The surface this binder covers is mostly loops, dotted with aspartates and prolines and flanked by stretches of strand and helix. It belongs to a GreA/GreB family elongation factor from Pseudomonadota, and the binder is an antibody Fv. All structures and outcomes here are computed predictions, untested by experiment.

The target sequence: METVAHEIYVSGLDLARLQQLIVNARRDSDMDADYLDRLEAKLERAERVETRAVPPDIVTMNSKVELRDEEVGSVHAYTLVFPENADPANDRISVLAPLGAALLGARVHERIVWRVPTGEKQMRVEKILYQPEAAGDYHL

The starting binder: VH: QVQLQESGPGLVEPSGTLSLTCAVSGGSINRLYNYTWVRQTPGTGLEWIGEIKNLGSTNYNPSLKSRVTISVDKSKNQFSLKLSSVIAADTAAYYCARARTDDGGYRYWGQGTLVTVSS VL: DIQMTQSPSSLSASVGDRVSITCRASQNSYLNINWYQQKPGKAPKLLINALAPFRSGVPSRVSGSGSGTDFTLTISSLQSEDFATYYCQQYKKSPGTFGQGTKVEIK

Computed backbone of the complex, before any changes:
């Protein structure tokens, strides 16, 4: 019944960019330091893999995913992006947002849980519509 | 800390142009933020006017689009609102505000400035 | 435009009360909702944004819930500083429309 023991896989490219992103974000006085610590800890647990070896069923940077809201049953698509490409109105969610951080490394069918200031929310990864690595877009 | 401050004439004649400037201090205008104008009246409440992002990409409320220009002067660290052909219904408190591009919430606001359209 | 309808328009409450304010969007707004607090003579203050990176300054007694078209702001134990007007705003679709506001007054 273990649902959390799977490893998070991150490409070397994504890991390097995410580590630098966290360094830069710590300089922003508006960012929650405890939250950044948790995101950094998630990356420290990640298994680094070659970009071409990333499993096609995990969420990576620039992946487009369908999420099911388990409370209402609706399905919505989001793209996981770096902050400079964020556009929440067009469903481009920053990896620094709680939903984005929860998506990173999630597998298809995994239930993701993320914390908002006032509680927890959860959604299920329904499917991955686009993963750069699976599409051969290794520069993304 | 970042502060926003509106400035401009408090009285504008009908059919004239409302022109406001928002000065940003304690931080630089840059691509990480969306810069926005919002106005407020007792009758219409809060109304989003428009925004400028990426130092040049504008998006305006369709109800005002033909009359609105929002611009950035990065050398002065300011952004501006122009509303042409004003009418009495444009009398409002005008706020400038800033959001990070990655969250869409306006965390920093100016204090607001009342602009009255009257002869 | 997505219309935002708040309910109630006003309410009277005492310190310590639990209050809830609802906001209904005319179109699916997913999680793209802000809640603001505004006191007389002051600019709005952002309280809730479900998609934002964590930031400090939101009291634990203030919570937001809902997705899609129905959203709720709850204050679990009202304090004297919570007497204000509250606005929801959607930012799913331009223009980012606000609700008409809910005035929370001392009973």
């Amino acid at each position: 019944m273990e649902t959390v023991a799977h490893e998070i896989y991150v490409s070397g490219l994504d890991l390097a960019r995410l580590q630098q992103l966290i360094v830069n974000a710590r300089r922003d006085s508006d960012m929650d330091a405890d939250y950044l610590d948790r995101l950094e800890a998630k990356l420290e647990r990640a298994e680094r893999v070659e970009t071409r070896a990333v499993p096609p069923d995990i969420v990576t940077m620039n992946s487009k995913v369908e999420l099911r809201d388990e409370e209402v049953g609706s399905v919505h698509a989001y793209t996981l992006v770096f902050p400079e490409n964020a556009d929440p109105a067009n469903d481009r969610i920053s990896v620094l947002a709680p939903l984005g951080a929860a998506l990173l490394g999630a597998r298809v069918h995994e239930r993701i849980v993320w914390r908002v200031p006032t509680g927890e929310k959860q959604m299920r990864v329904e499917k991955i519509l686009y993963q750069p690595e699976a599409a051969g877009d290794y520069h993304l | 800390q970042v502060q926003l401050q509106e400035s401009g004439p408090g009285l504008v004649e009908p059919s004239g142009t409302l022109s406001l400037t928002c000065a940003v201090s304690g931080g630089s205008i840059n691509r990480l933020y969306n810069y926005t104008w919002v106005r407020q009246t007792p009758g219409t409440g809060l109304e989003w006017i428009g925004e400028i992002k990426n130092l040049g990409s504008t998006n305006y409320n369709p109800s005002l689009k033909s009359r609105v220009t929002i611009s950035v002067d990065k050398s002065k660290n300011q952004f501006s609102l122009k509303l042409s052909s004003v009418i009495a219904a444009d009398t409002a408190a005008y706020y400038c505000a800033r959001a990070r591009t990655d969250d869409g919430g306006y965390r920093y606001w100016g204090q607001g400035t009342l602009v009255t359209v009257s002869s | 435009d997505i219309q935002m309808t708040q309910s109630p328009s006003s309410l009277s409450a005492s310190v310590g009360d639990r209050v809830s304010i609802t906001c209904r969007a005319s179109q699916n707004s997913y999680l793209n909702i802000n809640w603001y607090q505004q006191k007389p003579g002051k600019a709005p203050k952002l309280l809730i944004n479900a998609l934002a990176p964590f930031r400090s300054g939101v009291p634990s007694r203030v919570s937001g819930s809902g997705s899609g078209t129905d959203f709720t702001l709850t204050i679990s134990s009202l304090q004297s500083e919570d007497f204000a007007t509250y606005y929801c705003q959607q930012y799913k679709k331009s223009p980012g429309t606000f609700g008409q506001g809910t005035k929370v007054e001392i009973k």

Binder residues carry VH or VL and are numbered sequentially along each chain; unprefixed residues are the target's. At the start, VH Arg100 forms a salt bridge with Asp28, VH Tyr108 hydrogen-bonds to Asp30, and VL Lys92 pairs with Asp91, while VL Pro53 and VL Phe54 supply nonpolar contact. Each variant is made from, and compared with, the best design so far, called the parent sequence.

Does swapping VL Ala50 to Leu, VL Ala52 to Gln and VL Lys92 to Asn make a better binder? No, the prediction is a far poorer one, with no reliable placement on the target. In the parent sequence, VL Lys92 bonds to Asp91 and the Ala89 backbone, VL Ala50 grazes Trp114 and Val116, and VL Ala52 brushes Pro98. Asparagine cannot keep the salt bridge, and the larger replacements for alanine may crowd the interface.

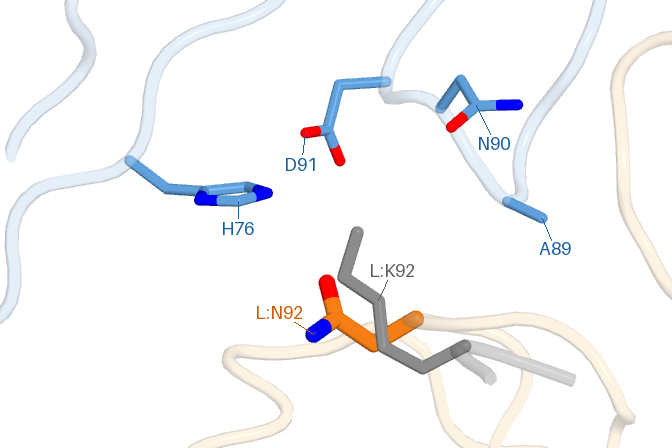
VL Lys92 to Asn near Ala89 and Asp91, with the old side chain gray, the new one orange and target residues blue. The close-ups each come from a single predicted structure, whose polar contacts are dashed; the text counts only contacts that most of the models share.

Is binding worse or better with VL Ala52 to Ile and VL Pro53 to Met? Much worse, as modelled, and no convincing complex emerges. VL Pro53 ordinarily rests against Met31, Leu96 and Ala97. Its rigid ring may shape CDR-L2 in a way flexible methionine cannot, though the bulk added next door could equally be responsible.

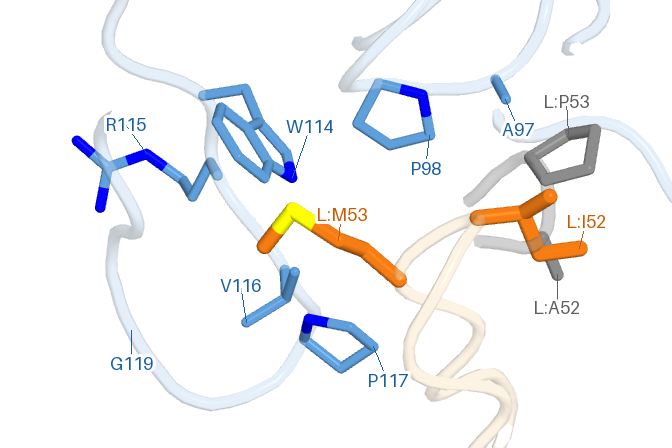
VL Pro53 to Met and VL Ala52 to Ile, overlaid on the earlier pose near Ala97, Pro98 and Val116.

Do VL Tyr30 to Phe and VL Lys92 to Tyr compromise binding? Yes, predicted binding is badly compromised, leaving the binder's position uncertain. Phenylalanine keeps the ring that VL Tyr30 lays against His76 and drops only the hydroxyl. Removing the positive charge opposite Asp91 is the larger chemical change and so the likelier cause, but the swaps are not tested separately.

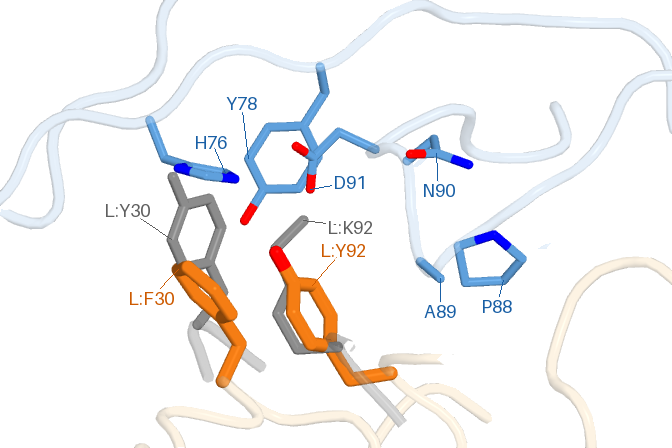
VL Lys92 to Tyr and VL Tyr30 to Phe, with His76, Ala89 and Asp91.

Are VH Arg98 to Lys and VH Asp103 to Val tolerated without loss of affinity? Yes, computed affinity is about unchanged. The lysine gives up a faint contact with Asp30. Where the aspartate only skims Pro88, valine settles against Ala97, and elsewhere VL Leu31 gains contact with Trp114. This part of CDR-H3 seems to accept a nonpolar side chain, but with no net gain, neither swap is kept.

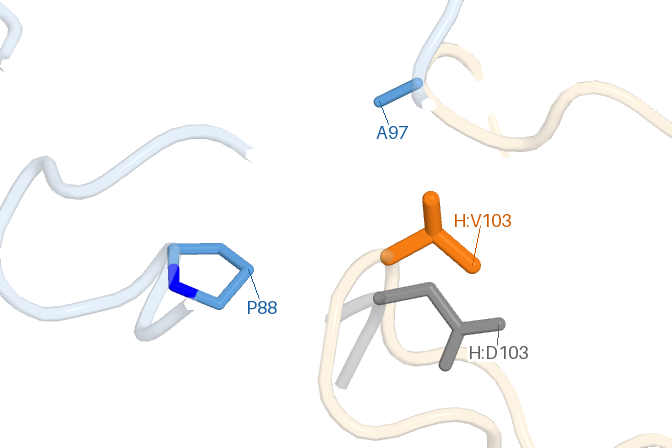
VH Asp103 to Val beside Pro88 and Ala97.

Are VH Arg100 to His, VL Ala52 to Phe and VL Arg55 to Lys bad news for binding? Yes, very bad news in the prediction, which finds no dependable bound arrangement. Histidine is shorter than arginine and mostly neutral, a poor substitute opposite Asp28. Phenylalanine may be too large beside Pro98. The lysine is the mildest change, preserving the charge of a residue that lightly meets Asp30 and Met31.

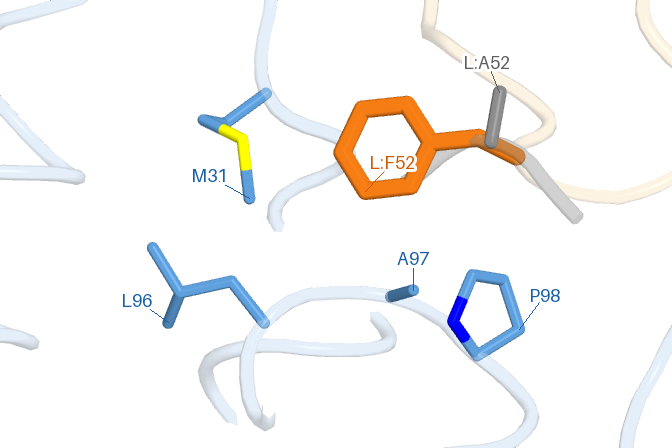
VL Ala52 to Phe among Met31, Leu96, Ala97 and Pro98.

Does affinity improve if VH Arg100 to His and VL Arg55 to Lys come with VL Phe54 to Trp instead? No, expected affinity drops sharply, again without a trustworthy complex. VL Phe54 lies against Asp32, Arg115, Val116 and Pro117, where a larger ring might need room. Still, the swaps shared with the previous variant suggest a common cause, plausibly the loss of the Asp28 salt bridge.

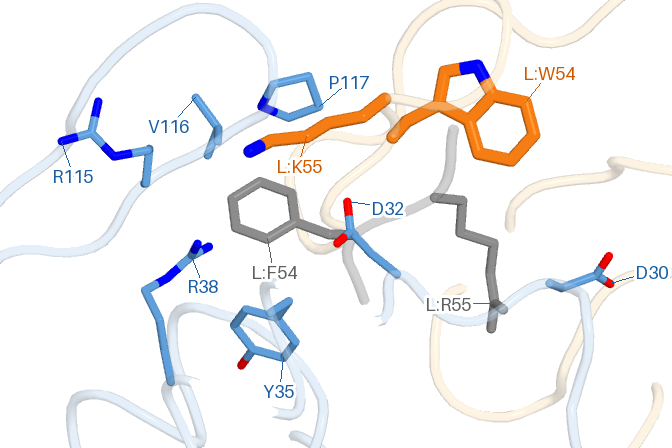
VL Phe54 to Trp and VL Arg55 to Lys, overlaid on the earlier pose near Asp30, Asp32, Arg115 and Pro117.

Is the variant with VH Thr101 to Trp, VH Tyr108 to Val and VL Tyr30 to Arg a better binder than the parent sequence? No, it is predicted to be much poorer and cannot be placed with confidence. VH Thr101 sits lightly against Pro83, Ala86, Asp87 and Pro88, a space tryptophan may overfill. Valine cannot hydrogen-bond to Asp30, and arginine replaces the ring beside His76 with a charge. Their shares in the loss are unknown.

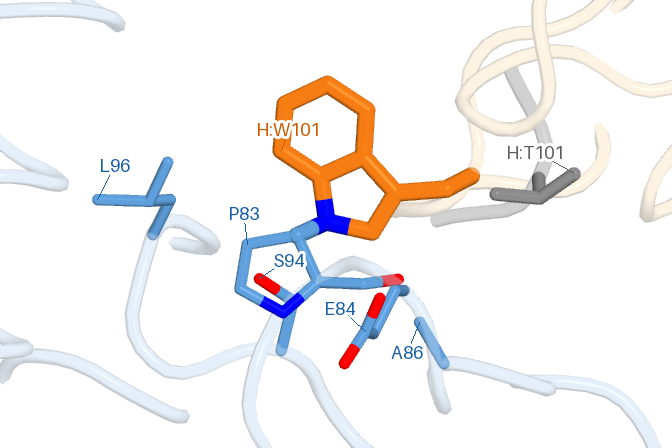
VH Thr101 to Trp near Pro83, Glu84 and Ala86.

Is binding worse or better with VH Thr101 to Val, VL Ala52 to Tyr and VL Lys92 to Val? Far worse, by computation, with no settled position on the target. Valine is about the size of threonine, so crowding near Pro83 seems unlikely. Suspicion falls more on the VL swaps, which again put bulk beside Pro98 and remove the partner of Asp91.

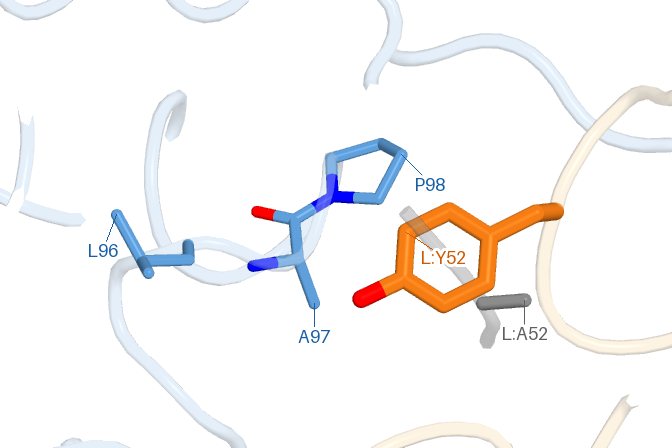
VL Ala52 to Tyr beside Leu96, Ala97 and Pro98.

Do VL Asn28 to Tyr and VL Ala50 to Lys compromise binding? Yes, modelled binding suffers severely, and the complex is unresolved. VL Asn28 has no lasting contact with the target, and VL Ala50 only grazes Trp114 and Val116, so lost contacts explain little. A long, charged lysine may simply fit poorly beside those nonpolar residues.

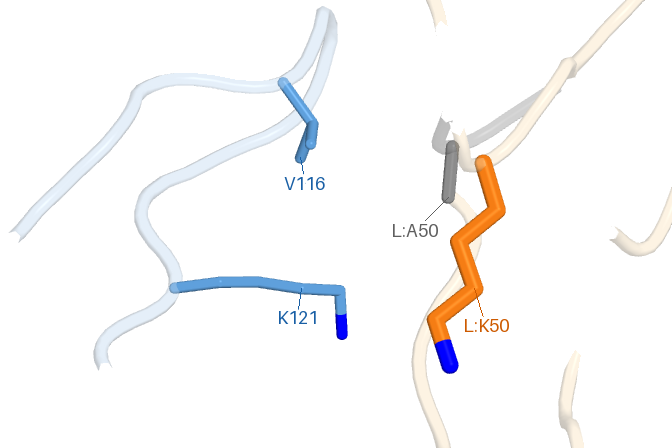
VL Ala50 to Lys, overlaid on the earlier pose near Val116 and Lys121.

Can the binder take VL Leu31 to His and VL Arg55 to Asn without losing affinity? No, a large loss is predicted, with no clear binding mode. VL Leu31 leans on Lys121, a contact the more polar histidine may not reproduce. Asparagine also removes a positive charge near Asp30, which could matter despite the light contact. The starting design remains the parent sequence.

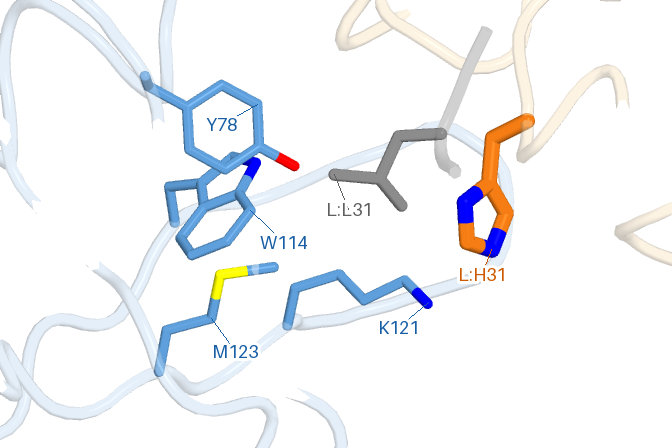
VL Leu31 to His with Tyr78, Trp114, Lys121 and Met123.

Are VH Asp103 to Tyr, VH Gly104 to Thr and VL Phe54 to Trp bad news for binding? No, they are very good news: predicted binding is far better, and all three enter the parent sequence. In place of aspartate's glancing contact with Pro88, VH Tyr103 presses against Met31 and Ala97 and hydrogen-bonds to the Leu96 backbone. Tyrosine suits such a spot, offering both a nonpolar ring and a polar tip. VH Thr104 rests on Pro88, where glycine offers no steady contact. Elsewhere, VH Arg100 gains contact with Asp30 and VH Tyr108 bonds to Ser29.

The VL side loosens, however. VL Trp54 only brushes Asp32 and Pro117, VL Pro53 comes away from Met31, and VL Gly64 loses its backbone hydrogen bond to Thr118. The new contacts cluster in CDR-H3, though no single swap can be credited.

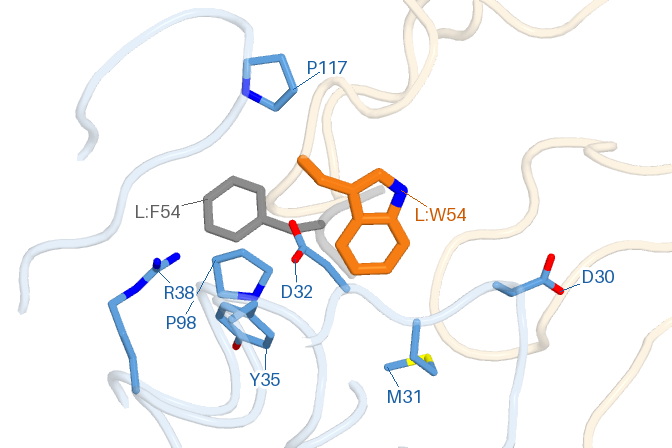
VL Phe54 to Trp near Asp32, Tyr35 and Pro117.

Do VH Arg107 to Lys, VL Tyr91 to Gly and VL Ser94 to Tyr improve affinity? Yes, computed affinity improves, and these swaps are carried forward. VH Arg107 lies against Asp30 and bonds to its backbone, whereas lysine forms a salt bridge with that aspartate and bonds to the Ser29 backbone. VL Tyr94, much longer than the unengaged serine, hydrogen-bonds to Asp87 and covers Ala89. VL position 91 only skims Ala89 with either residue. The new polar pairings plausibly contribute to the gain.

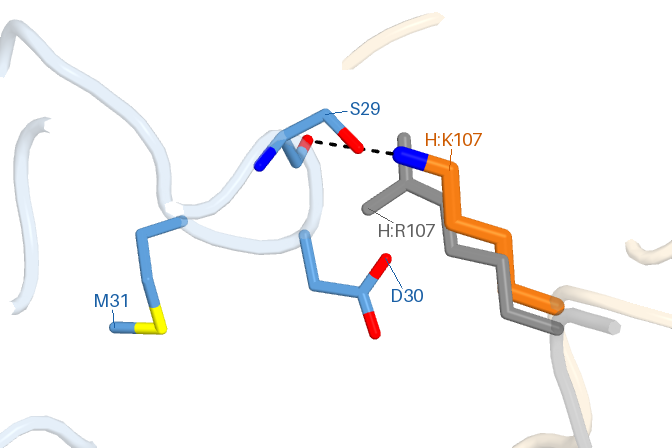
VH Arg107 to Lys beside Ser29, Asp30 and Met31.

Do VH Arg100 to Phe and VH Tyr103 to Phe give a better binder? No, the modelled binder is far poorer, with no credible placement, and neither swap is kept. VH Arg100 pairs with Asp28 while lying along Asp30 and Met31, and phenylalanine cannot supply its charge. At VH position 103 the ring survives, but the hydroxyl, the likely partner of the Leu96 backbone, is gone. Either loss could matter.

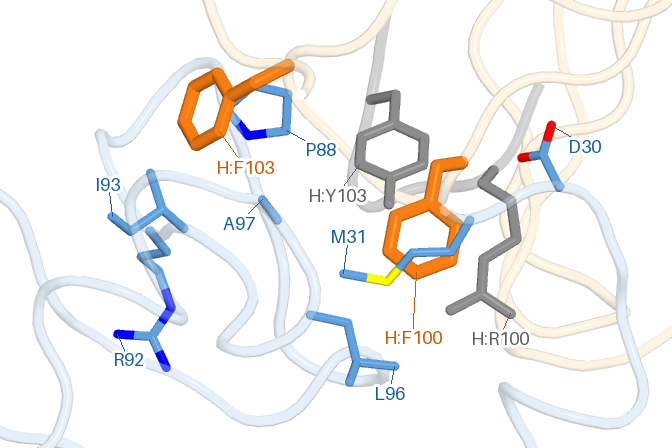
VH Arg100 to Phe and VH Tyr103 to Phe, with Asp30, Met31, Leu96 and Ala97.

Is binding worse or better with VH Thr101 to Val and VH Tyr108 to Leu? Better, in the prediction, and both are kept. Valine trades threonine's hydrogen bond to the Pro83 backbone for nonpolar contact with Pro83 and Ala86. Leucine gives up tyrosine's bonds to Ser29 and Asp30 and makes no steady contact, and VH Lys107 loses its salt bridge. Meanwhile VH Tyr33 comes against Asp28 and Asp30, hydrogen-bonding to the latter, which may compensate. VH Thr101 to Val, like VL Phe54 to Trp, thus appears in both a losing and a winning variant: a failed combination does not condemn each member.

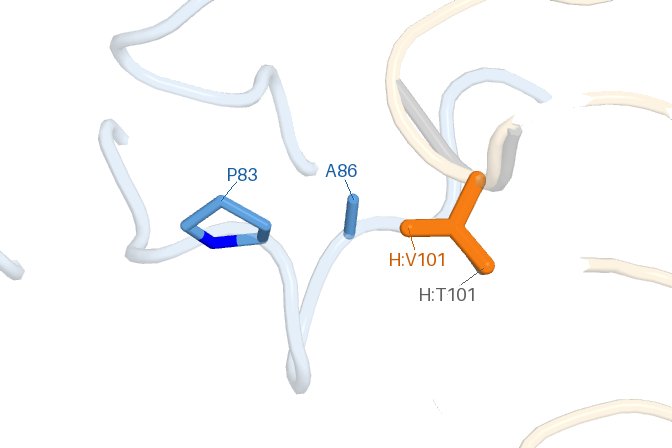
VH Thr101 to Val beside Pro83 and Ala86.

This variant is the best overall, with a confidently modelled interface and far better predicted binding than the start: VH: QVQLQESGPGLVEPSGTLSLTCAVSGGSINRLYNYTWVRQTPGTGLEWIGEIKNLGSTNYNPSLKSRVTISVDKSKNQFSLKLSSVIAADTAAYYCARARVDYTGYKLWGQGTLVTVSS VL: DIQMTQSPSSLSASVGDRVSITCRASQNSYLNINWYQQKPGKAPKLLINALAPWRSGVPSRVSGSGSGTDFTLTISSLQSEDFATYYCQQGKKYPGTFGQGTKVEIK

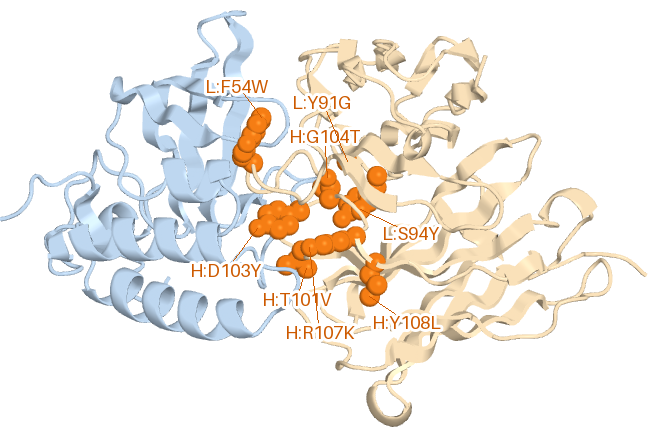
The final complex, with the target pale blue, the binder pale orange and side chains that differ from the start as orange spheres.

What, then, does this target want? The predictions favor positive charges and hydrogen-bond donors facing its aspartates: VH Arg100 at Asp28, VH Arg98 at Asp30, VH Tyr33 at both, VH Lys53 and VL Tyr94 at Asp87, and VL Lys92 at Asp91. They also favor side chains sized to its nonpolar patches: compact VH Val101 at Pro83 and Ala86, VH Thr104 at Pro88, VL Pro53 at Tyr35 and Pro98, and aromatic rings from VH Tyr103 at Met31 and Ala97 and from VL Trp54 along Arg115 to Pro117.

They disfavor variants that replace VH Arg100, VL Lys92 or VL Arg55, or enlarge VL Ala50 or VL Ala52. Those swaps always come with others, so each warning is an inference, but the safer predicted course is to keep those charges and keep those alanines small.